The target is glutaredoxin 3, a bacterial member of a family of small thiol redox proteins. Its binding site is mostly helical, with a stretch of aromatic side chains and a proline bordered by charged residues.

Target sequence: MTRIEIYSSPFCPFCWQARWLLHRKGVKAVKIPIRMYLGIKLPTRNLRQMVERSGGDHTVPQIFVDGKYLGTEEHLEQLEASGQLDDILQGRRPAPDPGV

The starting design is a 77-residue minibinder: HLSPNERELIRVRDASRAVLAQPNPALSDVDRQVLAGVAALRRALHQDGRSPRVQPLAEELTFEIRRLFDALMRLSQ

Structure prediction before any mutation:
């Protein structure tokens, strides 16, 4: 069983969409909260770890599968559209690099 | 005169409100509107995210997407 992590903030439509897509795929994702105050992400340990693990991306959501960076919500939808997402989420295919 | 992103944000906002106005909307209709709203929002913020005309429309659509998401979760129980 793969371990799926999603960095997520409240009031974030991209985060809502990513979590809904994962739910439809029948996978349980561990939510790692990114706290917000007045539209600003608070500089917590979670934020620093997210930025480090994503290679410098400060946006939410950021998704990881078995510790490997999958990408943002848009990358998740791209993988779904290409038919790759199920195999990645089930560990039958490694998460591809989110691109260059 | 409205830019393409301004027109699309308005169109999807209004379509979302129409779905939400139904007393018992179908799960598939709500799901489709969430996808449309997120796609329109992503494009507009990427292309015109600093526009003072786009920002309030994006905020309005974000509010409708929250309502759509709440409905989606209720209907999927």
């Amino acid at each position: 069983m793969t371990r799926i992590e999603i960095y997520s903030s409240p009031f974030c439509p991209f985060c809502w969409q990513a979590r809904w897509l994962l739910h439809r795929k029948g996978v349980k994702a561990v939510k790692i909260p990114i706290r917000m105050y007045l539209g600003i992400k608070l500089p917590t340990r979670n934020l620093r770890q997210m930025v480090e693990r994503s290679g410098g991306d400060h946006t939410v959501p950021q998704i990881f599968v078995d510790g490997k960076y999958l990408g943002t919500e848009e990358h998740l939808e791209q993988l779904e559209a290409s038919g790759q997402l199920d195999d990645i989420l089930q560990g039958r295919r490694p998460a591809p690099d989110p691109g260059v | 005169h409205l830019s393409p992103n301004e027109r699309e944000l308005i169109r999807v906002r209004d379509a979302s409100r129409a779905v939400l106005a139904q007393p018992n909307p179908a799960l598939s209709d709500v799901d489709r509107q969430v996808l449309a709203g997120v796609a329109a929002l992503r494009r507009a913020l990427h292309q015109d995210g600093r526009s003072p005309r786009v920002q309030p429309l994006a905020e309005e659509l974000t509010f409708e997407i929250r309502r759509l998401f709440d409905a989606l979760m209720r209907l999927s129980q």

All structures and binding effects described here are estimates from computation, and only experiments could confirm them.

The binder meets the site with its second and third helices. On helix 2, Val38, Leu41, Arg42 and Leu45 gather around target Phe14, while Asp31 and Arg42 form salt bridges. On helix 3, Thr62, Ile65, Arg66, Phe69, Leu72, Met73 and Ser76 run along target Pro13, Trp16 and Trp20. Each variant is made from the best design so far, called the incumbent, and is compared with it.

What happens when binder Phe69 is changed to Trp? The variant scores far below the starting design. Phe69, on helix 3, rests against target Trp16 and Trp20, whereas the Trp version cannot be placed on the target with confidence. The larger double ring may not fit beside the two target tryptophans. Phe69 stays.

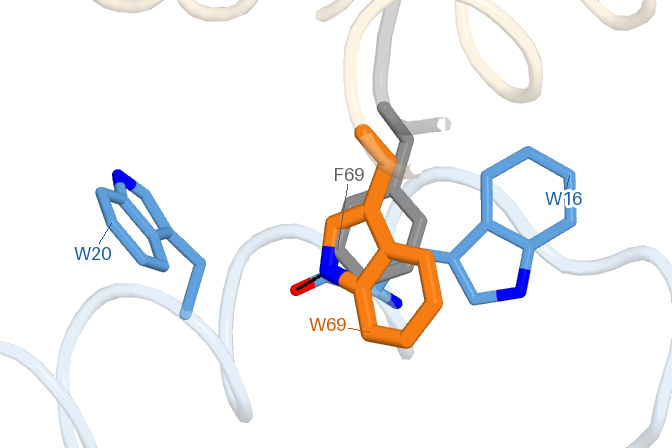
Phe69 to Trp beside target Trp16 and Trp20, with the old side chain in gray, the new one in orange and target residues in blue. Throughout, dashed lines are the polar contacts of just the one model drawn; the text follows the consensus of the predictions, so the two can differ.

How does Asp31 to Lys, on binder helix 2, fare? It is predicted to destabilize the complex severely. Asp31 forms a hydrogen bond with target Trp20 and a salt bridge with target Arg24, and no reliable arrangement emerges with Lys. A plausible reason is that Lys cannot accept a hydrogen bond from the tryptophan and brings positive charge toward the arginine. The edit is dropped.

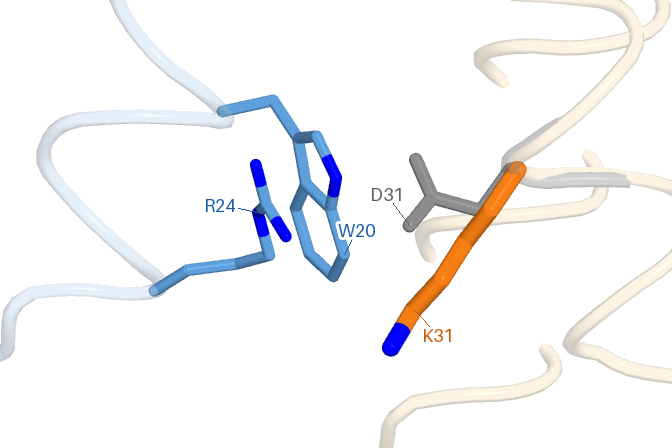
Asp31 to Lys, laid onto the earlier design's pose, with target Trp20 and Arg24.

What comes of pairing Leu41 to Ile with Leu72 to Phe in the binder? The modelled interaction gets much weaker. In the incumbent, Leu41 touches target Pro13 and Phe14, and Leu72 touches target Trp20. Both edits keep hydrophobic character while altering shape, but the variant's placement is uncertain and their effects cannot be separated here. Neither is kept.

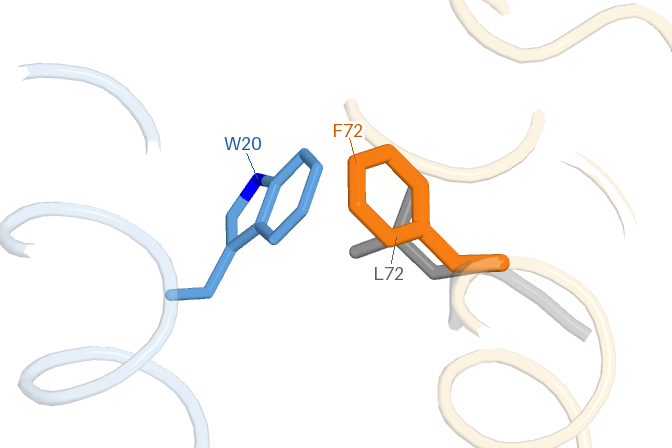
Leu72 to Phe, superimposed on the earlier pose, next to target Trp20.

How does the complex respond to Arg66 to Ala on binder helix 3? This variant scores below the incumbent. Arg66 lies against target Trp16, as the long, flat-tipped side chain of arginine often does with aromatic rings. Ala has far less reach, but without a dependable model of the variant the cause remains open. The starting design is still the incumbent.

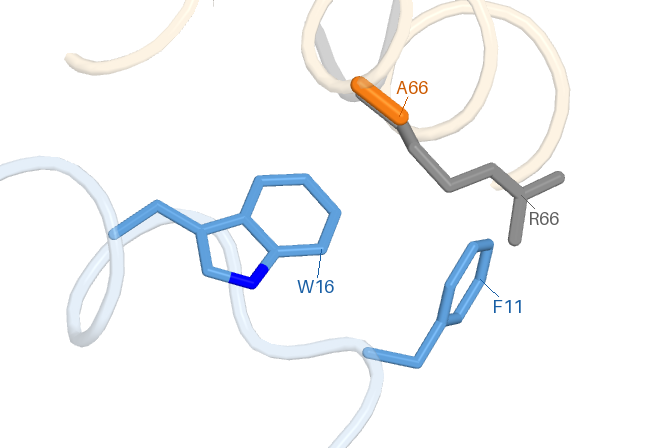
Arg66 to Ala near target Phe11 and Trp16.

What if binder helix 2 takes both Leu35 to Arg and Leu41 to Val? The pair is predicted to stabilize the complex greatly, and this variant becomes the incumbent. Leu35 only grazes target Gln17 and Glu77, and Arg35 only grazes Gln17. Val41 makes lighter contact with target Pro13 and Phe14 than Leu does. Elsewhere, binder Val38 gains contact with target Pro13 and binder Thr62 with target Trp16, while binder Asp31 loses its salt bridge to target Arg24. The shorter side chain at 41 may let the helices settle differently, though neither edit can be credited alone.

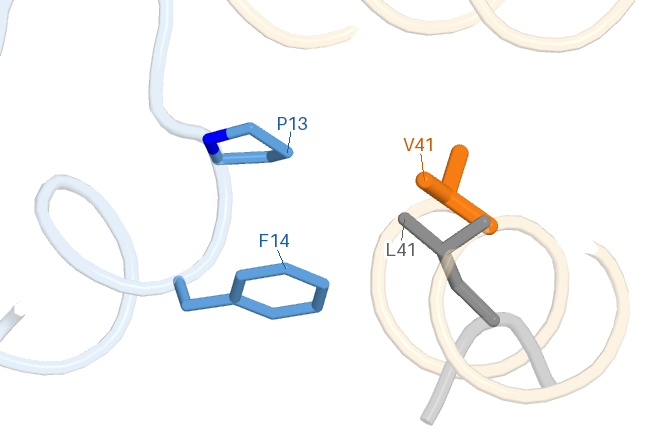
Leu41 to Val beside target Pro13 and Phe14.

Where does binder Phe69 to Leu rank against this new incumbent? It scores far below. Phe69 now contacts target Arg19 as well as Trp16 and Trp20, and the Leu variant yields no trustworthy bound structure. Leu is hydrophobic but lacks a flat aromatic face, which suggests that greasiness alone is not enough here. Phe69 is retained.

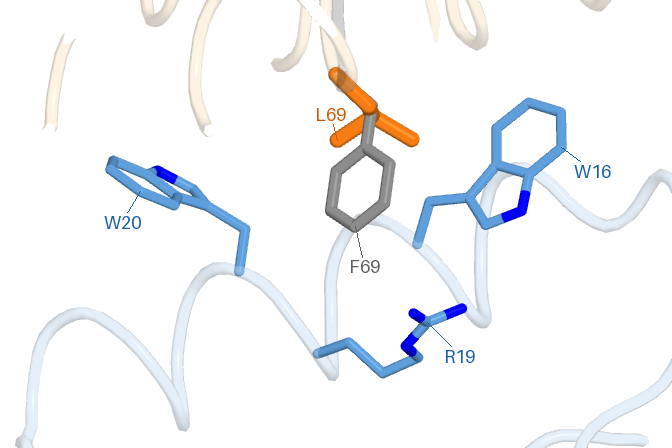
Phe69 to Leu, laid onto the earlier pose, with target Trp16, Arg19 and Trp20.

What is the effect of Thr62 to Ile together with Arg66 to Ala, both on binder helix 3? The combination is predicted to be very damaging. Thr62 sits against target Phe11, Pro13 and Trp16, and Arg66 also touches that tryptophan. The new contacts cannot be read with confidence. Since Ala66 alone scores below the starting design, the loss cannot simply be assigned to Ile62. Both edits are set aside.

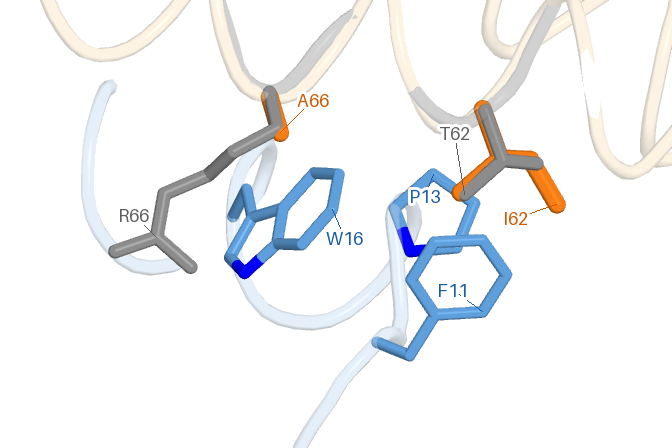
Thr62 to Ile and Arg66 to Ala, overlaid on the earlier pose, with target Phe11, Pro13 and Trp16.

How does the binder do with Phe69 to Ile and Ser76 to Asn? The modelled interaction becomes far weaker, so the incumbent stands. Ile69 still touches target Trp16 and Trp20 but no longer reaches Arg19. Asn76 stays against target Trp20 but lacks the hydrogen bond that Ser makes to target His23. Either loss could matter, and the return of the salt bridge between binder Asp31 and target Arg24 does not compensate.

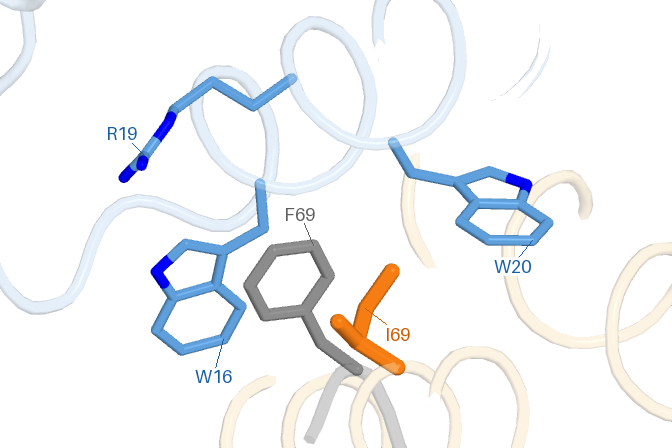
Phe69 to Ile among target Trp16, Arg19 and Trp20.

What does Phe69 to Trp do in a binder that now carries Arg35 and Val41? Once again it is predicted to be highly damaging, and it is not kept. The contacts of Phe with target Trp16, Arg19 and Trp20 give way to an uncertain placement. Taken with the Leu result, this suggests that the position depends on both the size and the shape of a phenyl ring.

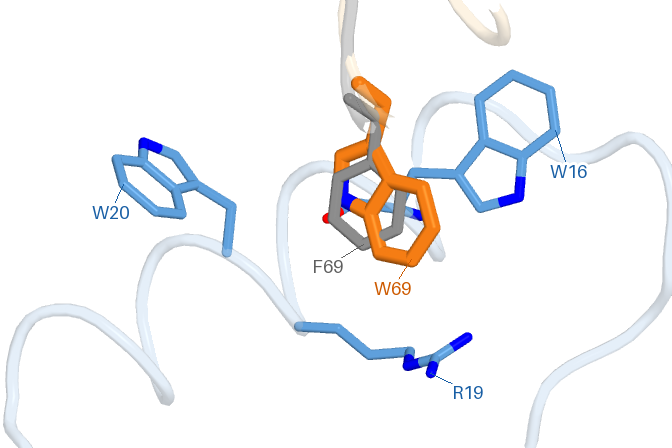
Phe69 to Trp with target Trp16, Arg19 and Trp20.

What follows from His46 to Arg on binder helix 2? The variant scores above the incumbent and takes its place. His46 has no consistent contact with the target, whereas Arg46 forms a salt bridge with target Glu74. Arg is longer than His and more reliably positive, which probably lets it engage this acidic edge of the site.

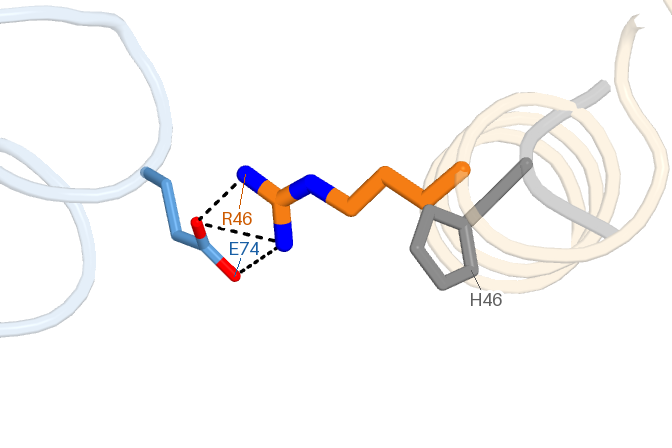
His46 to Arg beside target Glu74.

How does binder Leu72 to Phe behave as a single edit? It is predicted to destabilize the complex greatly. Leu72 lies against target Trp20, and with Phe there is no credible bound arrangement. A bulkier, rigid ring may be hard to accommodate beside that tryptophan. This edit could therefore account for the earlier result with Ile41, whose own effect remains unknown. Leu72 stays.

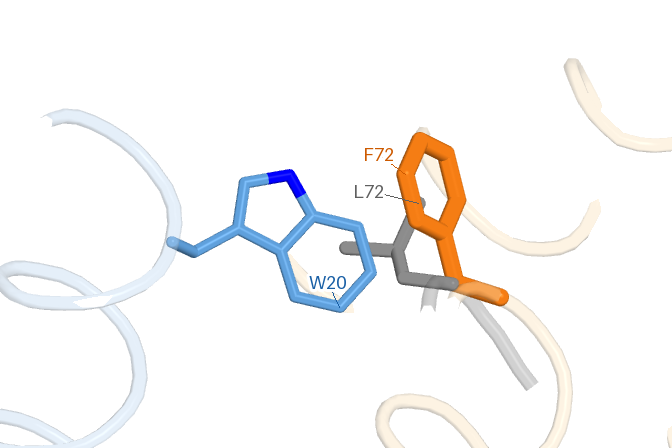
Leu72 to Phe next to target Trp20.

What about Leu72 to Tyr at the same binder position? This variant also scores far below the incumbent and is dropped. Tyr keeps contact with target Trp20, but binder Asp31 loses its hydrogen bond to that residue, binder Ser76 loses touch with it, and binder Phe69 parts from target Arg19. A new salt bridge from binder Arg35 to target Glu77 does not offset this. The ring seems to disturb the fit of its neighbours.

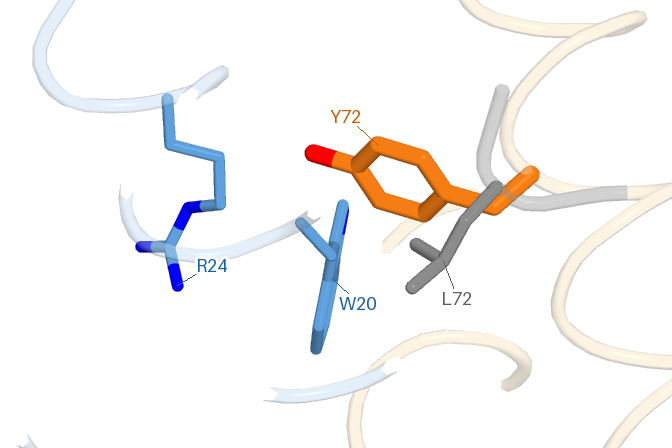
Leu72 to Tyr with target Trp20 and Arg24.

What do Arg32 to Gln and Arg66 to Gly do together in the binder? They are predicted to be tolerated, scoring about level with the incumbent, which is retained. Neither Arg nor Gln at 32 makes a lasting target contact, and Gly66 only brushes the target Trp16 that Arg66 rests on. The Arg66 contact thus appears dispensable in this setting. The contacts do not explain why this pair is tolerated when Ala66, in the starting design, is not.

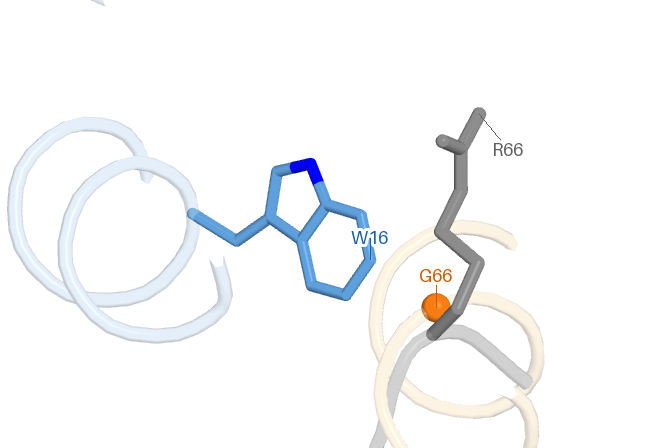
Arg66 to Gly beside target Trp16.

How does a charge reversal, binder Arg66 to Glu, turn out? The modelled interaction gets much weaker, and the edit is rejected. Arg66 contacts target Trp16, while the Glu variant has no well-defined position on the target. An acidic group may be a poor neighbour for the electron-rich tryptophan ring, although no structure supports that inference.

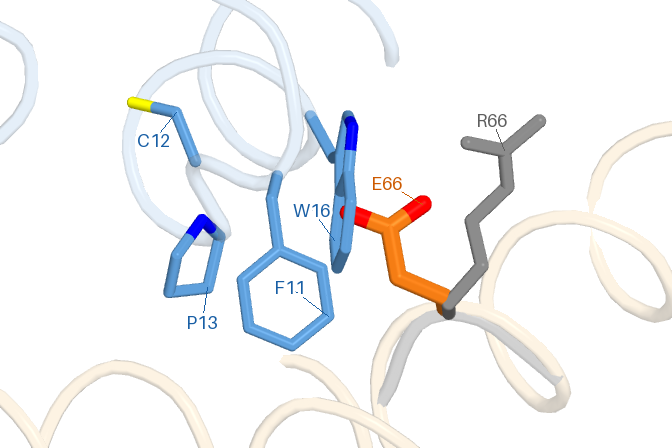
Arg66 to Glu, laid onto the earlier pose, with target Phe11, Cys12, Pro13 and Trp16.

And if the binder edit is Arg66 to Tyr? It is predicted to be very damaging. Tyr lies against target Trp16 just as Arg does, so the contacts offer no explanation. Touching the same target residue evidently does not make two side chains interchangeable. Arg66 remains in the incumbent.

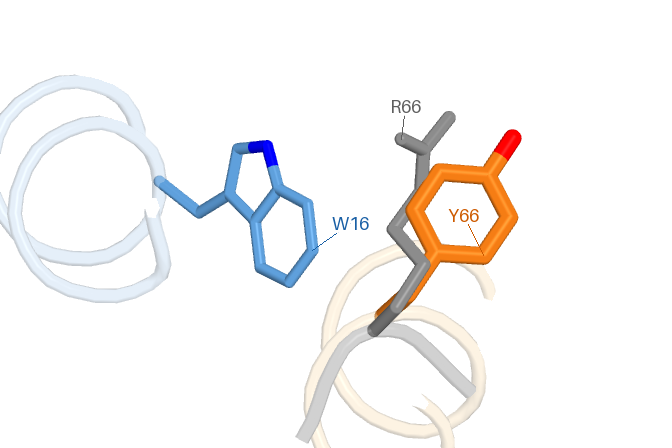
Arg66 to Tyr next to target Trp16.

What results from Ser76 to Arg, near the end of binder helix 3? The variant scores far below the incumbent. Ser76 touches target Trp20 and forms a hydrogen bond with target His23, while Arg touches both without that bond. Binder Phe69 also loses contact with target Arg19, and binder Met73 with target His23. As the Asn-containing variant also hints, a small hydroxyl side chain may suit this spot. Ser76 is kept.

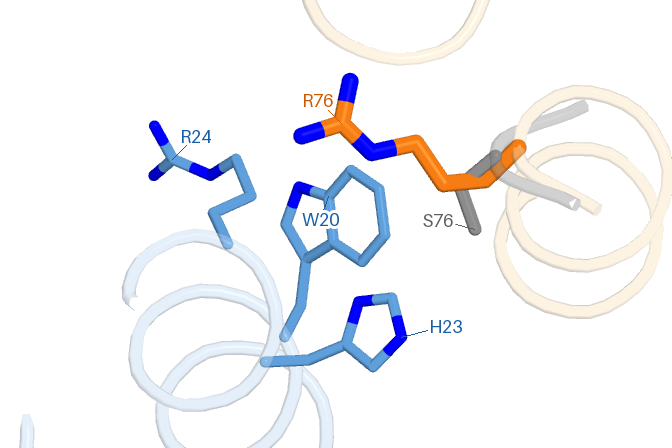
Ser76 to Arg with target Trp20, His23 and Arg24.

How does Glu59 to Ala on binder helix 3 compare? The modelled interaction is essentially unchanged. Glu59 leans on target Phe11, a loop residue, and Ala hardly reaches it. This peripheral contact probably contributes little. With no clear gain, the incumbent keeps Glu59.

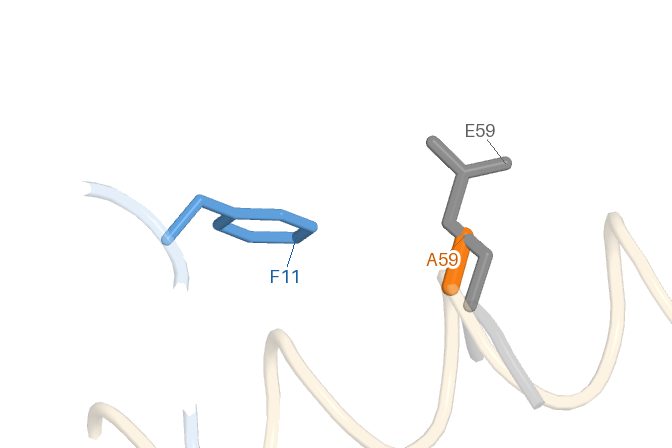
Glu59 to Ala beside target Phe11.

What happens with Val34 to Phe on binder helix 2? The edit is predicted to be advantageous, and the variant becomes the incumbent. Val34 only skims target Gln17, whereas Phe rests against target Trp16, Gln17 and Trp20. Binder Arg42 also gains a hydrogen bond to target Gln17, contact with target Glu73 and a salt bridge with target Glu74. The ring likely fills space beside the tryptophans that Val leaves open, and may help seat the rest of helix 2.

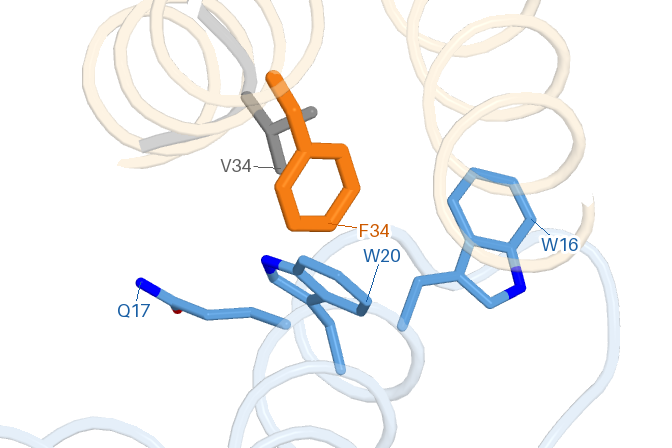
Val34 to Phe with target Trp16, Gln17 and Trp20.

What is the effect of binder Val41 to Thr? It is predicted to be tolerated, with about the same standing as the incumbent. Both side chains make only glancing contact with target Pro13 and Phe14. Thr has nearly the shape of Val, and its hydroxyl presumably costs little at so light a contact. Val41 stays.

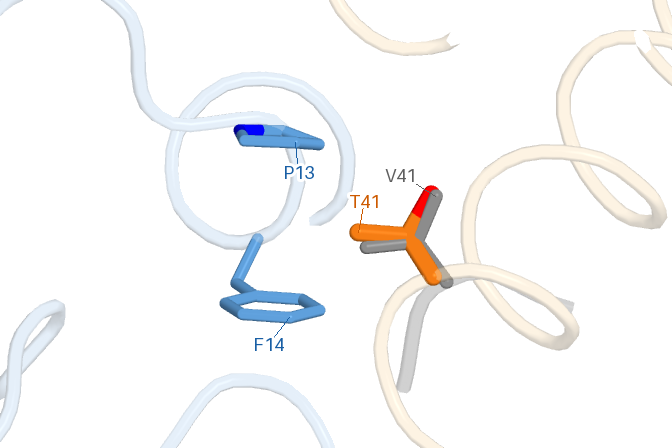
Val41 to Thr near target Pro13 and Phe14.

The best design overall carries Val34 to Phe, Leu35 to Arg, Leu41 to Val and His46 to Arg. It scores far above the starting design, and its interface is predicted with confidence.

Final sequence: HLSPNERELIRVRDASRAVLAQPNPALSDVDRQFRAGVAAVRRALRQDGRSPRVQPLAEELTFEIRRLFDALMRLSQ

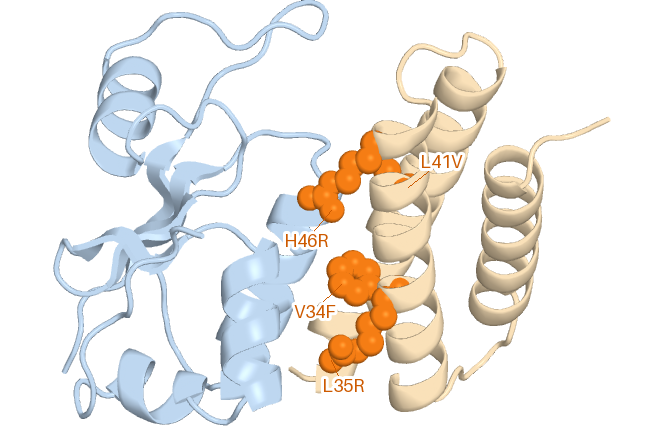
The whole final complex, with the target in pale blue, the binder in pale orange and the side chains that differ from the start as orange spheres.

The predictions favor a binder that fits closely around target Trp16 and Trp20. That means Phe at binder positions 34 and 69 and Leu at 72, accompanied by Thr62, Ile65 and Met73 along helix 3. The value of an aromatic ring depends on where it goes: it is predicted to help at 34, but Phe or Tyr at 72 and Trp at 69 are strongly disfavored, as is trading Phe69 for Leu. Short polar side chains are preferred at the border of this patch, where binder Asp31 forms a hydrogen bond with target Trp20 and binder Ser76 with target His23. Long, positive replacements score far lower at both.

At target Glu73 and Glu74, the models favor positive partners with reach, supplied by binder Arg42 and Arg46. Nearby, binder Val38 covers target Phe14 and Gln17, and a small branched residue, Val or Thr, serves at binder position 41. Binder Arg35 is supported only jointly with Val41 and ends up close to the like charge of target Arg24, so its own value is uncertain. Binder positions 32 and 59 appear more forgiving. At binder position 66, Arg is the safest choice in these predictions: Gly is tolerated alongside Gln32, but Ala, and especially Glu and Tyr, are best avoided.